# Shaping a minibinder against a thioesterase domain

The binder covered a stretch of β-strands on a thioesterase domain-containing protein, where aromatic and aliphatic side chains lay between acidic helical residues and a loop carrying lysine and arginine. All structures and binding outcomes described here came from computation, and none was measured.

Target sequence: MIHTVHTVRVRYGETDPMKYVYYGNYAEYFEVARVELFRSIGIAYDEIENRGIWLLVSEYHTKYLKPARYDEVLEIHTFIKKLPDGVRIIFDYEIYNPKGEKITEASTTLFFLNAKTGRIMPCSDFLLDLMKPYF

Starting binder, 68 residues: SFSRELMAEMLMQFMKEFGLTSDNIEEISEFIQALFKISDDPEKRKEMEELFKRDPKEFVREVRKMMQ

This is the structural model for those sequences.
Amino acid sequence: MIHTVHTVRVRYGETDPMKYVYYGNYAEYFEVARVELFRSIGIAYDEIENRGIWLLVSEYHTKYLKPARYDEVLEIHTFIKKLPDGVRIIFDYEIYNPKGEKITEASTTLFFLNAKTGRIMPCSDFLLDLMKPYF
Amino acid sequence: SFSRELMAEMLMQFMKEFGLTSDNIEEISEFIQALFKISDDPEKRKEMEELFKRDPKEFVREVRKMMQ
Repeated sequence: MIHTVHTVRVRYGETDPMKYVYYGNYAEYFEVARVELFRSIGIAYDEIENRGIWLLVSEYHTKYLKPARYDEVLEIHTFIKKLPDGVRIIFDYEIYNPKGEKITEASTTLFFLNAKTGRIMPCSDFLLDLMKPYF
Repeated sequence: SFSRELMAEMLMQFMKEFGLTSDNIEEISEFIQALFKISDDPEKRKEMEELFKRDPKEFVREVRKMMQ
């Protein structure tokens, strides 16, 4: 499987008046996580798009176990557990606080699209070849 | 054209309104292609984006008419 880890520091603007992270900001953390995962296997996200491939989120599933607070440094673990075998790719996420506690579990399902037409297409051989060494 | 974030929101609203999951590939593909066609026309794009902000349920119903 592909497994990457990156960190994010919770910013003041990402929290509500009680200093908890707004739910919508988790989607942004996961977008950055996907970008970092692709970088770790040798491709910038812009290059995927330059090849005419868009990835579009169709489902979010998030389980909030504990809150995240302003100025905490979160450790985000991102996984692709299965090689794509069709038109979808699934990312899994685990977020840990500075105490080493898991605070969030999540998944996102994305479609591969032709960037010009919006037609759903299978995962390209180019992306499969980048991912295959990890499976 | 619509941003990826806006298109994802529009798609998720469509899926919610019609009880769809990511397994409903044909319906989802048709919806996404309709969004691309709307996005190609600057006046229609603006009109439909404002409709989505004002009434997301009516937005998905209008796009569904275009799919037929």

The binder's first helix lay against target Trp54, Leu56 and Ser58. The loop after it reached target Glu59 and Arg88, and the second helix covered target Phe111 and the loop running to Ile120.

## Round 1

Changing Ser22 to Trp, in the binder's connecting loop, weakened predicted binding. Serine had hydrogen-bonded to target Glu59. Tryptophan bonded to the backbone of target Ser58 instead, and binder Leu11 and Met12 lost their packing on that strand. The large ring may have crowded the first helix away.

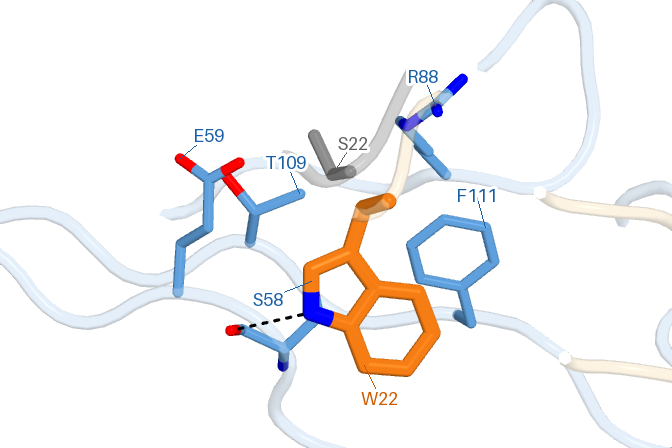
Binder Ser22 to Trp near target Ser58, Glu59 and Phe111, with the old side chain gray, the new one orange and target residues blue. Only one of the repeated predictions is pictured each time, with dashes for its possible hydrogen bonds; the text counts only contacts that most of the models share.

## Round 2

Phe2 to Trp, Glu5 to Arg and Met7 to Glu, near the binder's N-terminus, made the modelled interaction much weaker. No reliable bound arrangement emerged. Met7 had rested on target Trp54, where a carboxylate could be a poor substitute, but its effect was not separated from the others.

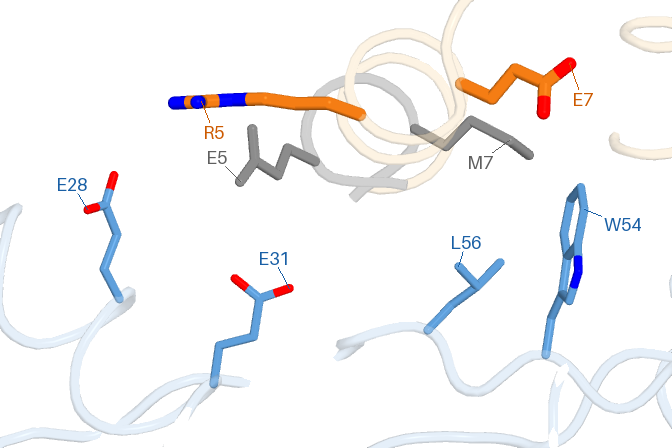
Binder Glu5 to Arg and Met7 to Glu, with target Glu28, Glu31, Trp54 and Leu56.

## Round 3

With Arg4 to Lys, Met15 to Gly and Ile25 to Leu, predicted binding was weaker. Lysine kept the salt bridge to target Glu49, while position 25 moved its packing from target Ile120 to Val87 and Phe111. Binder Leu11 left target Ser58, and binder Ser22 lost a hydrogen bond to target Glu59. Glycine may have loosened the first helix, though it was not tested alone.

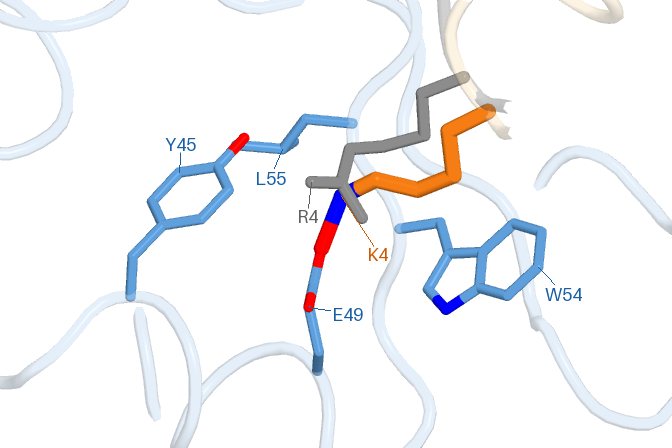
Binder Arg4 to Lys beside target Tyr45, Glu49 and Trp54.

## Round 4

Met15 to Ala and Ile28 to Phe greatly weakened the modelled interaction, leaving the binder's placement uncertain. Met15 had only grazed target Ser58, whereas Ile28, in the second helix, had sat against target Phe111 and Ile120. A phenyl ring was possibly too large for that space.

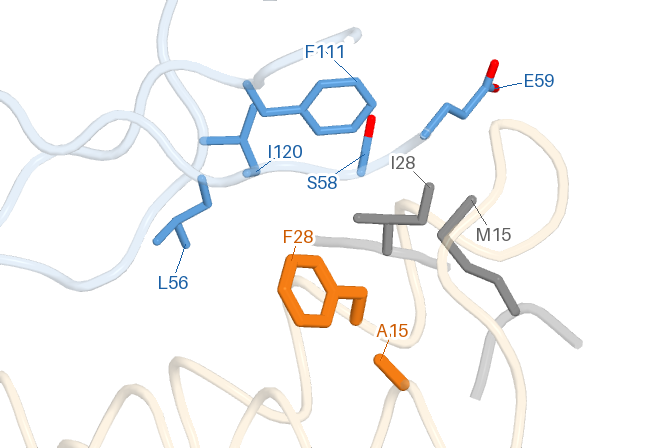
Binder Ile28 to Phe and Met15 to Ala, with target Ser58, Phe111 and Ile120.

## Round 5

Arg4 to Glu and Ala8 to Leu, both in the first helix, left predicted binding far weaker, with no dependable complex. Reversing the charge at position 4 would turn attraction to target Glu49 into repulsion. Leucine might also have crowded target Leu56 and Val57, which alanine had just reached.

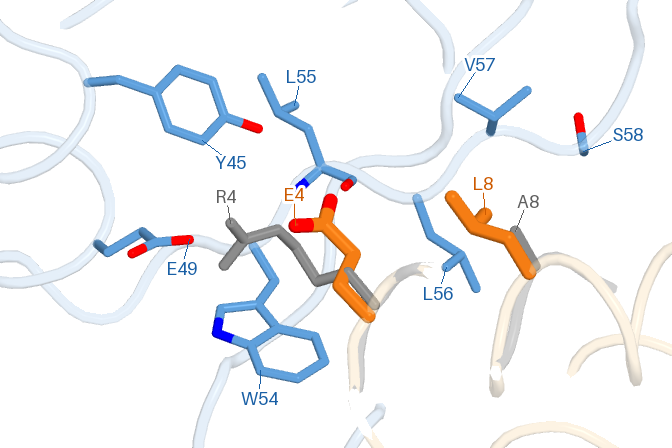
Binder Arg4 to Glu and Ala8 to Leu, overlaid on the earlier pose near target Glu49, Leu56 and Val57.

## Round 6

After Ala8 to Val, Ser29 to Met and Gln33 to Ala, the modelled interaction was much weaker. In the second helix, Ser29 had touched target Ile120 and Gln33 had lain along target Arg119. The variant could not be placed reliably, so its contacts offered no explanation.

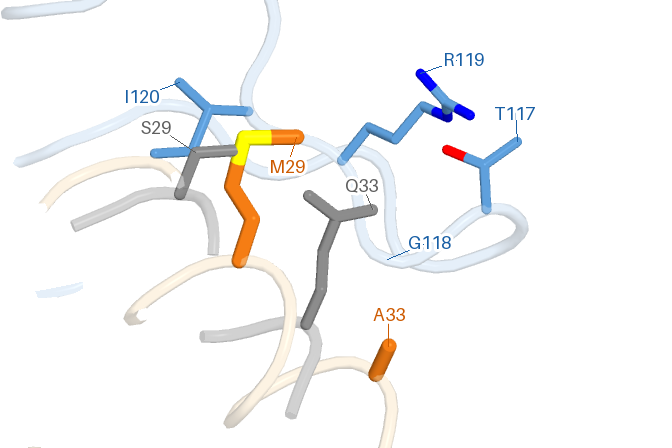
Binder Ser29 to Met and Gln33 to Ala beside target Arg119 and Ile120.

## Round 7

Phe36 to Asn, in the second helix, made predicted binding weaker. The ring had fitted against target Trp54 and the loop from Ala115 to Gly118. Asparagine offered only a hydrogen bond to the Gly118 backbone, and binder Ile25 and Ser29 lost touch with target Ile120. A small polar group apparently could not replace broad aromatic packing.

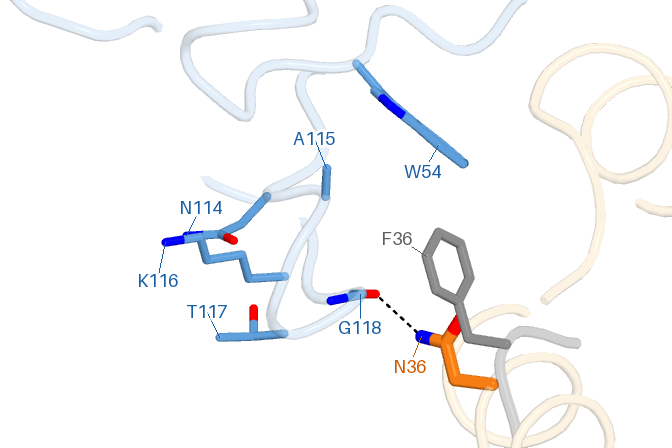
Binder Phe36 to Asn among target Trp54, Ala115 and Gly118.

## Round 8

Pairing Ile28 to Glu with Gln33 to Glu weakened the modelled interaction sharply. Binder Glu33 formed a salt bridge with target Arg119. Binder Glu28 stayed against target Phe111 but lost target Ile120, and the cost of putting a charge on that nonpolar patch probably outweighed the new bridge.

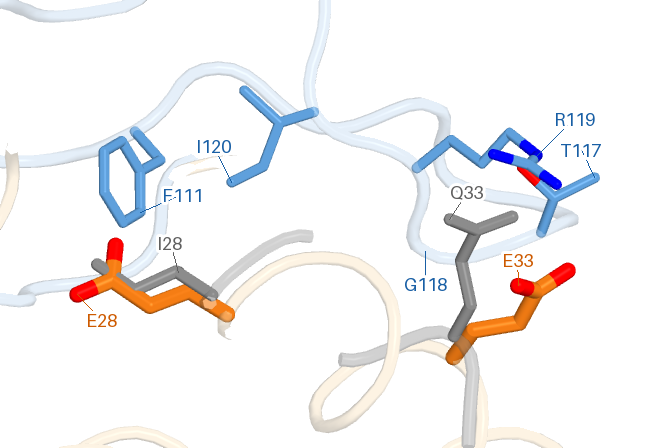
Binder Gln33 to Glu and Ile28 to Glu, with target Phe111, Arg119 and Ile120.

## Round 9

Arg4 to Tyr and Ala8 to Val gave far weaker predicted binding and no trustworthy bound position. Tyrosine lacks the charge that had paired with target Glu49, and β-branched valine suits a helix less well than alanine does. Either could have contributed.

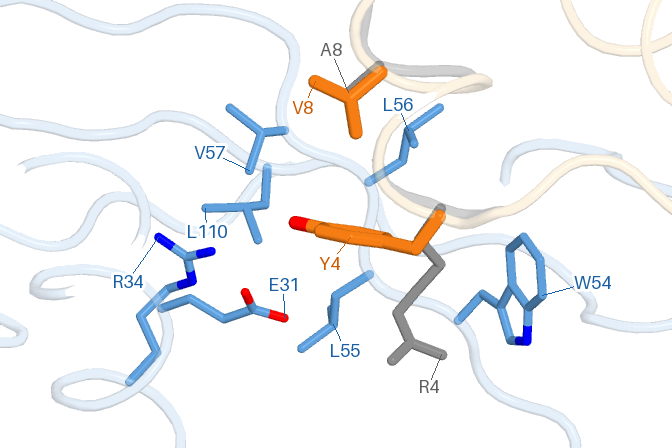
Binder Arg4 to Tyr and Ala8 to Val, laid onto the earlier pose near target Glu31, Trp54 and Val57.

## Round 10

With Arg4 to Leu and Ser22 to Thr, the modelled interaction became much weaker, and the arrangement of the complex was unresolved. Leucine could not preserve the salt bridge to target Glu49. Threonine kept a hydroxyl but added a methyl group where serine had met target Glu59, with unknown effect.

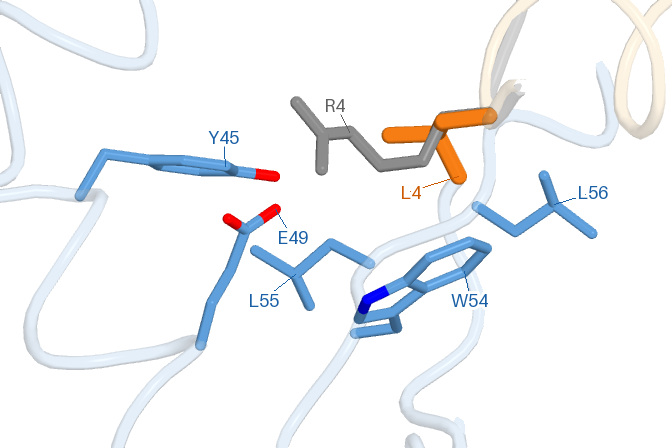
Binder Arg4 to Leu, superimposed on the earlier pose beside target Glu49 and Trp54.

## Round 11

Ser22 to Met weakened predicted binding. Methionine lay against target Ser58, Arg88 and Phe111, but the hydrogen bonds from this position to target Glu59 and Arg88 disappeared. As with tryptophan, added bulk seemed a poor exchange for the loop's polar contacts. The starting sequence remained the best design so far.

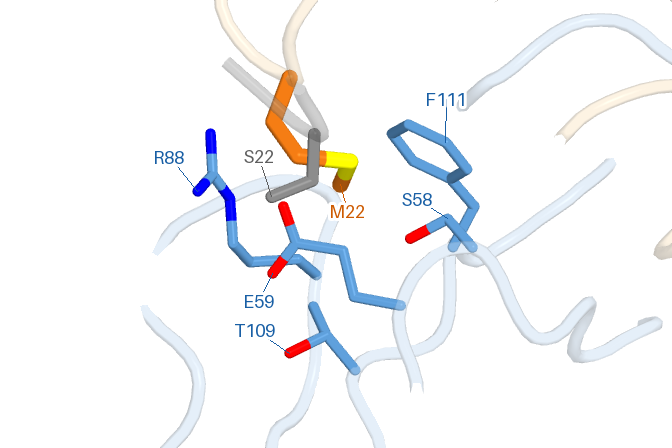
Binder Ser22 to Met near target Ser58, Glu59, Arg88 and Phe111.

## Round 12

Gln33 to Glu, this time alone, strengthened the modelled interaction. Glutamate kept glutamine's packing against target Arg119 and added a salt bridge, the likely source of the gain. Binder Ser29 also picked up a hydrogen bond to the backbone of target Ile120. The result pointed to Ile28 to Glu as the damaging change in round 8. Glu33 was carried forward in the new best design so far.

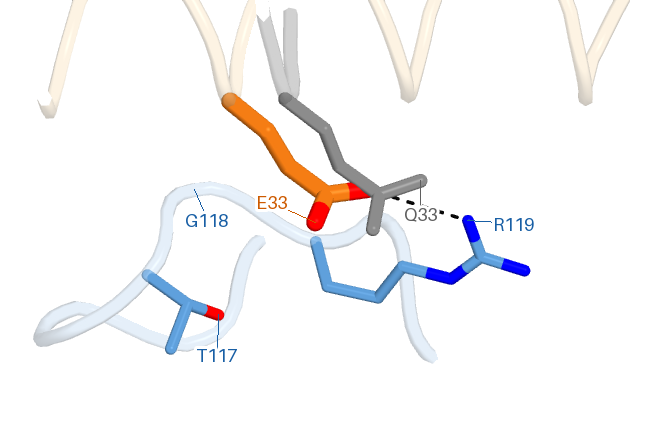
Binder Gln33 to Glu beside target Thr117, Gly118 and Arg119.

## Round 13

Ile25 to Pro, early in the second helix, made predicted binding far weaker. Isoleucine had been seated on target Phe111 and Ile120, which proline only brushed. Lost nonpolar packing, perhaps with a disturbed helix, apparently outweighed new hydrogen bonds from binder Ser22 to target Glu59 and Arg88.

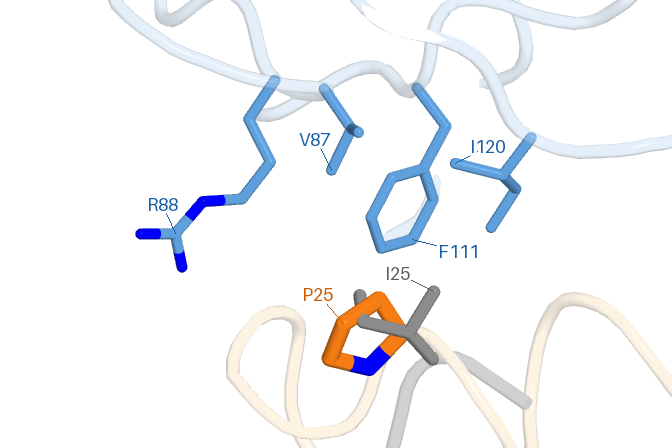
Binder Ile25 to Pro near target Val87, Phe111 and Ile120.

## Round 14

Ser22 to Asn, Ile25 to Leu and Glu30 to Asp together made predicted binding stronger. Asn22 kept serine's hydrogen bond to target Glu59, added one to target Ser58, and bonded through its backbone to target Arg88. Leu25 exchanged target Ile120 for Val87 while staying on Phe111. Asp30 formed a salt bridge with target Arg119, where glutamate had made no lasting contact, and binder Met12 reached target Tyr60.

Any of the three could have helped, and all were kept. Leu25 had also been present in round 3, so it did not ensure a gain by itself.

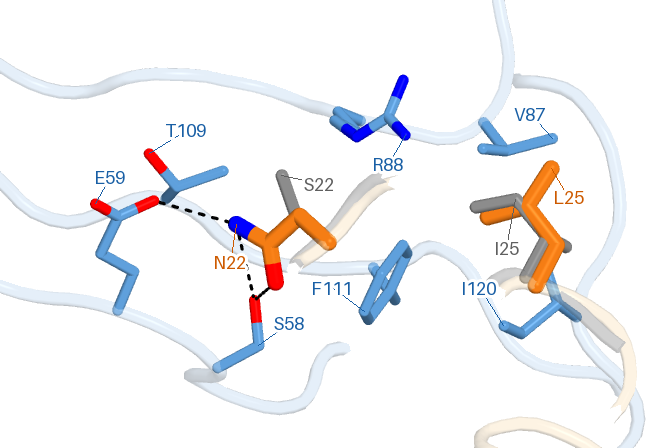
Binder Ser22 to Asn and Ile25 to Leu, with target Ser58, Glu59, Val87 and Phe111.

## Round 15

With Glu5 to Leu and Met15 to Lys, in the first helix, the modelled interaction got stronger. Binder Glu5 had scarcely reached target Ala27, and in the starting design it had sat near the like charge of target Glu31. Leucine settled against target Ala27 and Glu28. Lys15 turned a glancing contact with target Ser58 into a hydrogen bond to its backbone. Less repulsion, added packing and the new bond were all plausible causes, and both changes joined the best design so far.

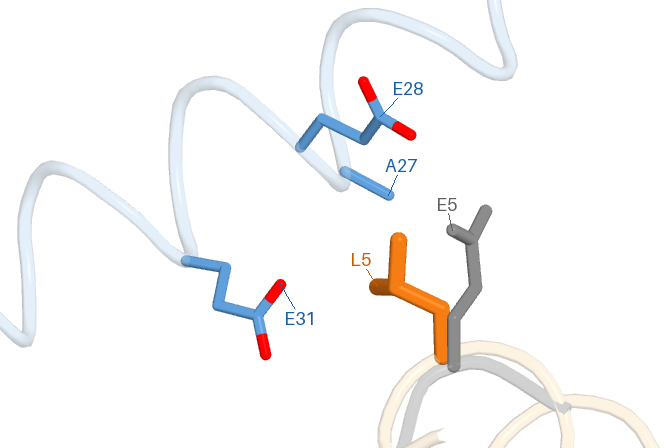
Binder Glu5 to Leu beside target Ala27, Glu28 and Glu31.

## Round 16

Arg4 to Met, Leu11 to Ile and Leu25 to Ala greatly weakened predicted binding. Arg4 had by then been bridging to target Glu31 and Glu49, while methionine offered only packing on target Trp54 and Leu56. Position 11 shifted from target Ser58 to Leu56, and Ala25 gave up target Val87 and Phe111. Binder Leu5 also came away from the target helix. Losses under both binder helices probably added up.

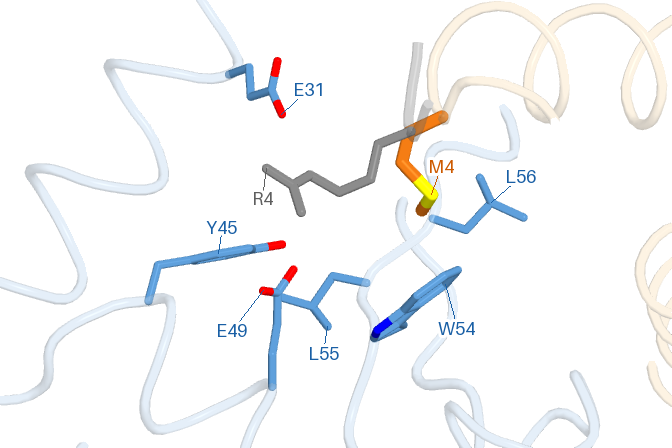
Binder Arg4 to Met among target Glu31, Glu49, Trp54 and Leu56.

## Round 17

Arg4 to Lys and Arg64 to Lys left the modelled interaction essentially unchanged. Lys4 held the salt bridge to target Glu49 but lacked arginine's contacts with target Glu31, Tyr45 and Trp54, suggesting that the Glu49 pairing mattered most. Position 64, in the binder's fourth helix, made no persistent target contact either way. Neither change was kept.

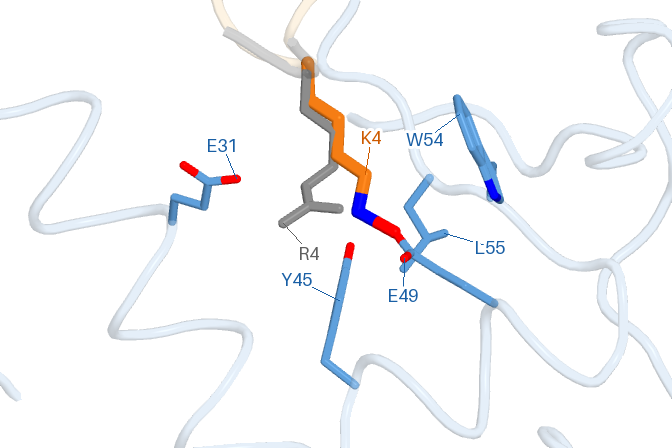
Binder Arg4 to Lys near target Glu31, Tyr45, Glu49 and Trp54.

## Round 18

After Arg4 to Lys and Ile32 to Val, predicted binding was about the same. Lysine paired with target Glu49 and touched target Trp54, although binder Met7 lost that ring. In the second helix, the shorter valine retained target Leu56 and Gly118 but no longer reached Leu113. Both conservative changes appeared tolerated, but the best design so far stayed as it was.

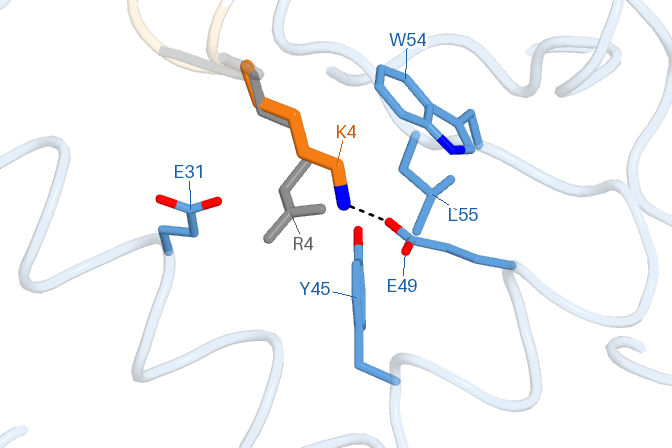
Binder Arg4 to Lys, with target Glu49, Trp54 and Leu55.

## The final design and what the target favored

The best design overall came from round 15, and its predicted binding was far stronger than that of the start, with a confidently modelled interface. It carried Glu5 to Leu, Met15 to Lys, Ser22 to Asn, Ile25 to Leu, Glu30 to Asp and Gln33 to Glu.

Final binder: SFSRLLMAEMLMQFKKEFGLTNDNLEEISDFIEALFKISDDPEKRKEMEELFKRDPKEFVREVRKMMQ

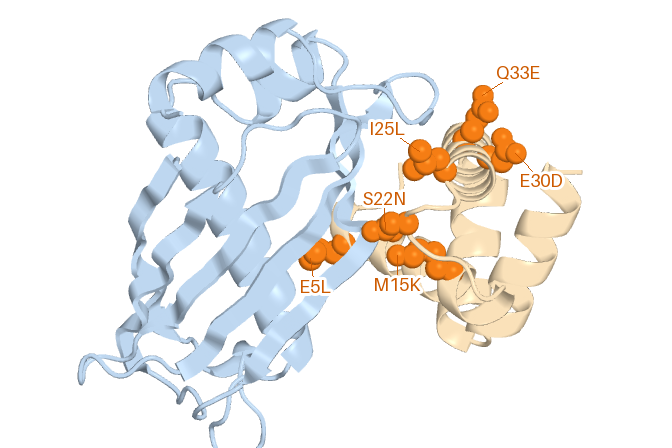
The whole final complex, with the target pale blue, the binder pale orange and side chains that differ from the start as orange spheres.

The predictions favored complementary charges on either side of a nonpolar centre. Binder position 4 suited arginine or lysine, facing target Glu49. On the other side, target Arg119 favored an acidic partner: Glu33 helped by itself, and Asp30 joined it as part of a combined gain.

In the centre, the favored side chains were aliphatic at binder positions 25, 28 and 32, covering target Leu56, Val87, Phe111 and Ile120, and aromatic at 36, between target Trp54 and the neighbouring loop. Binder Met7 also rested on Trp54. Along target Ser58 and Glu59, the models preferred hydrogen bonding, from a small polar residue at binder position 22 and possibly from Lys15, whose contribution was never separated from that of Leu5.

The predictions argued against bulky residues at binder position 22, proline at 25, a negative charge at 28 and a small polar residue at 36. Every variant that removed the positive charge at 4 or enlarged Ala8 also had much weaker predicted binding, so both looked worth avoiding, although those changes always came with others.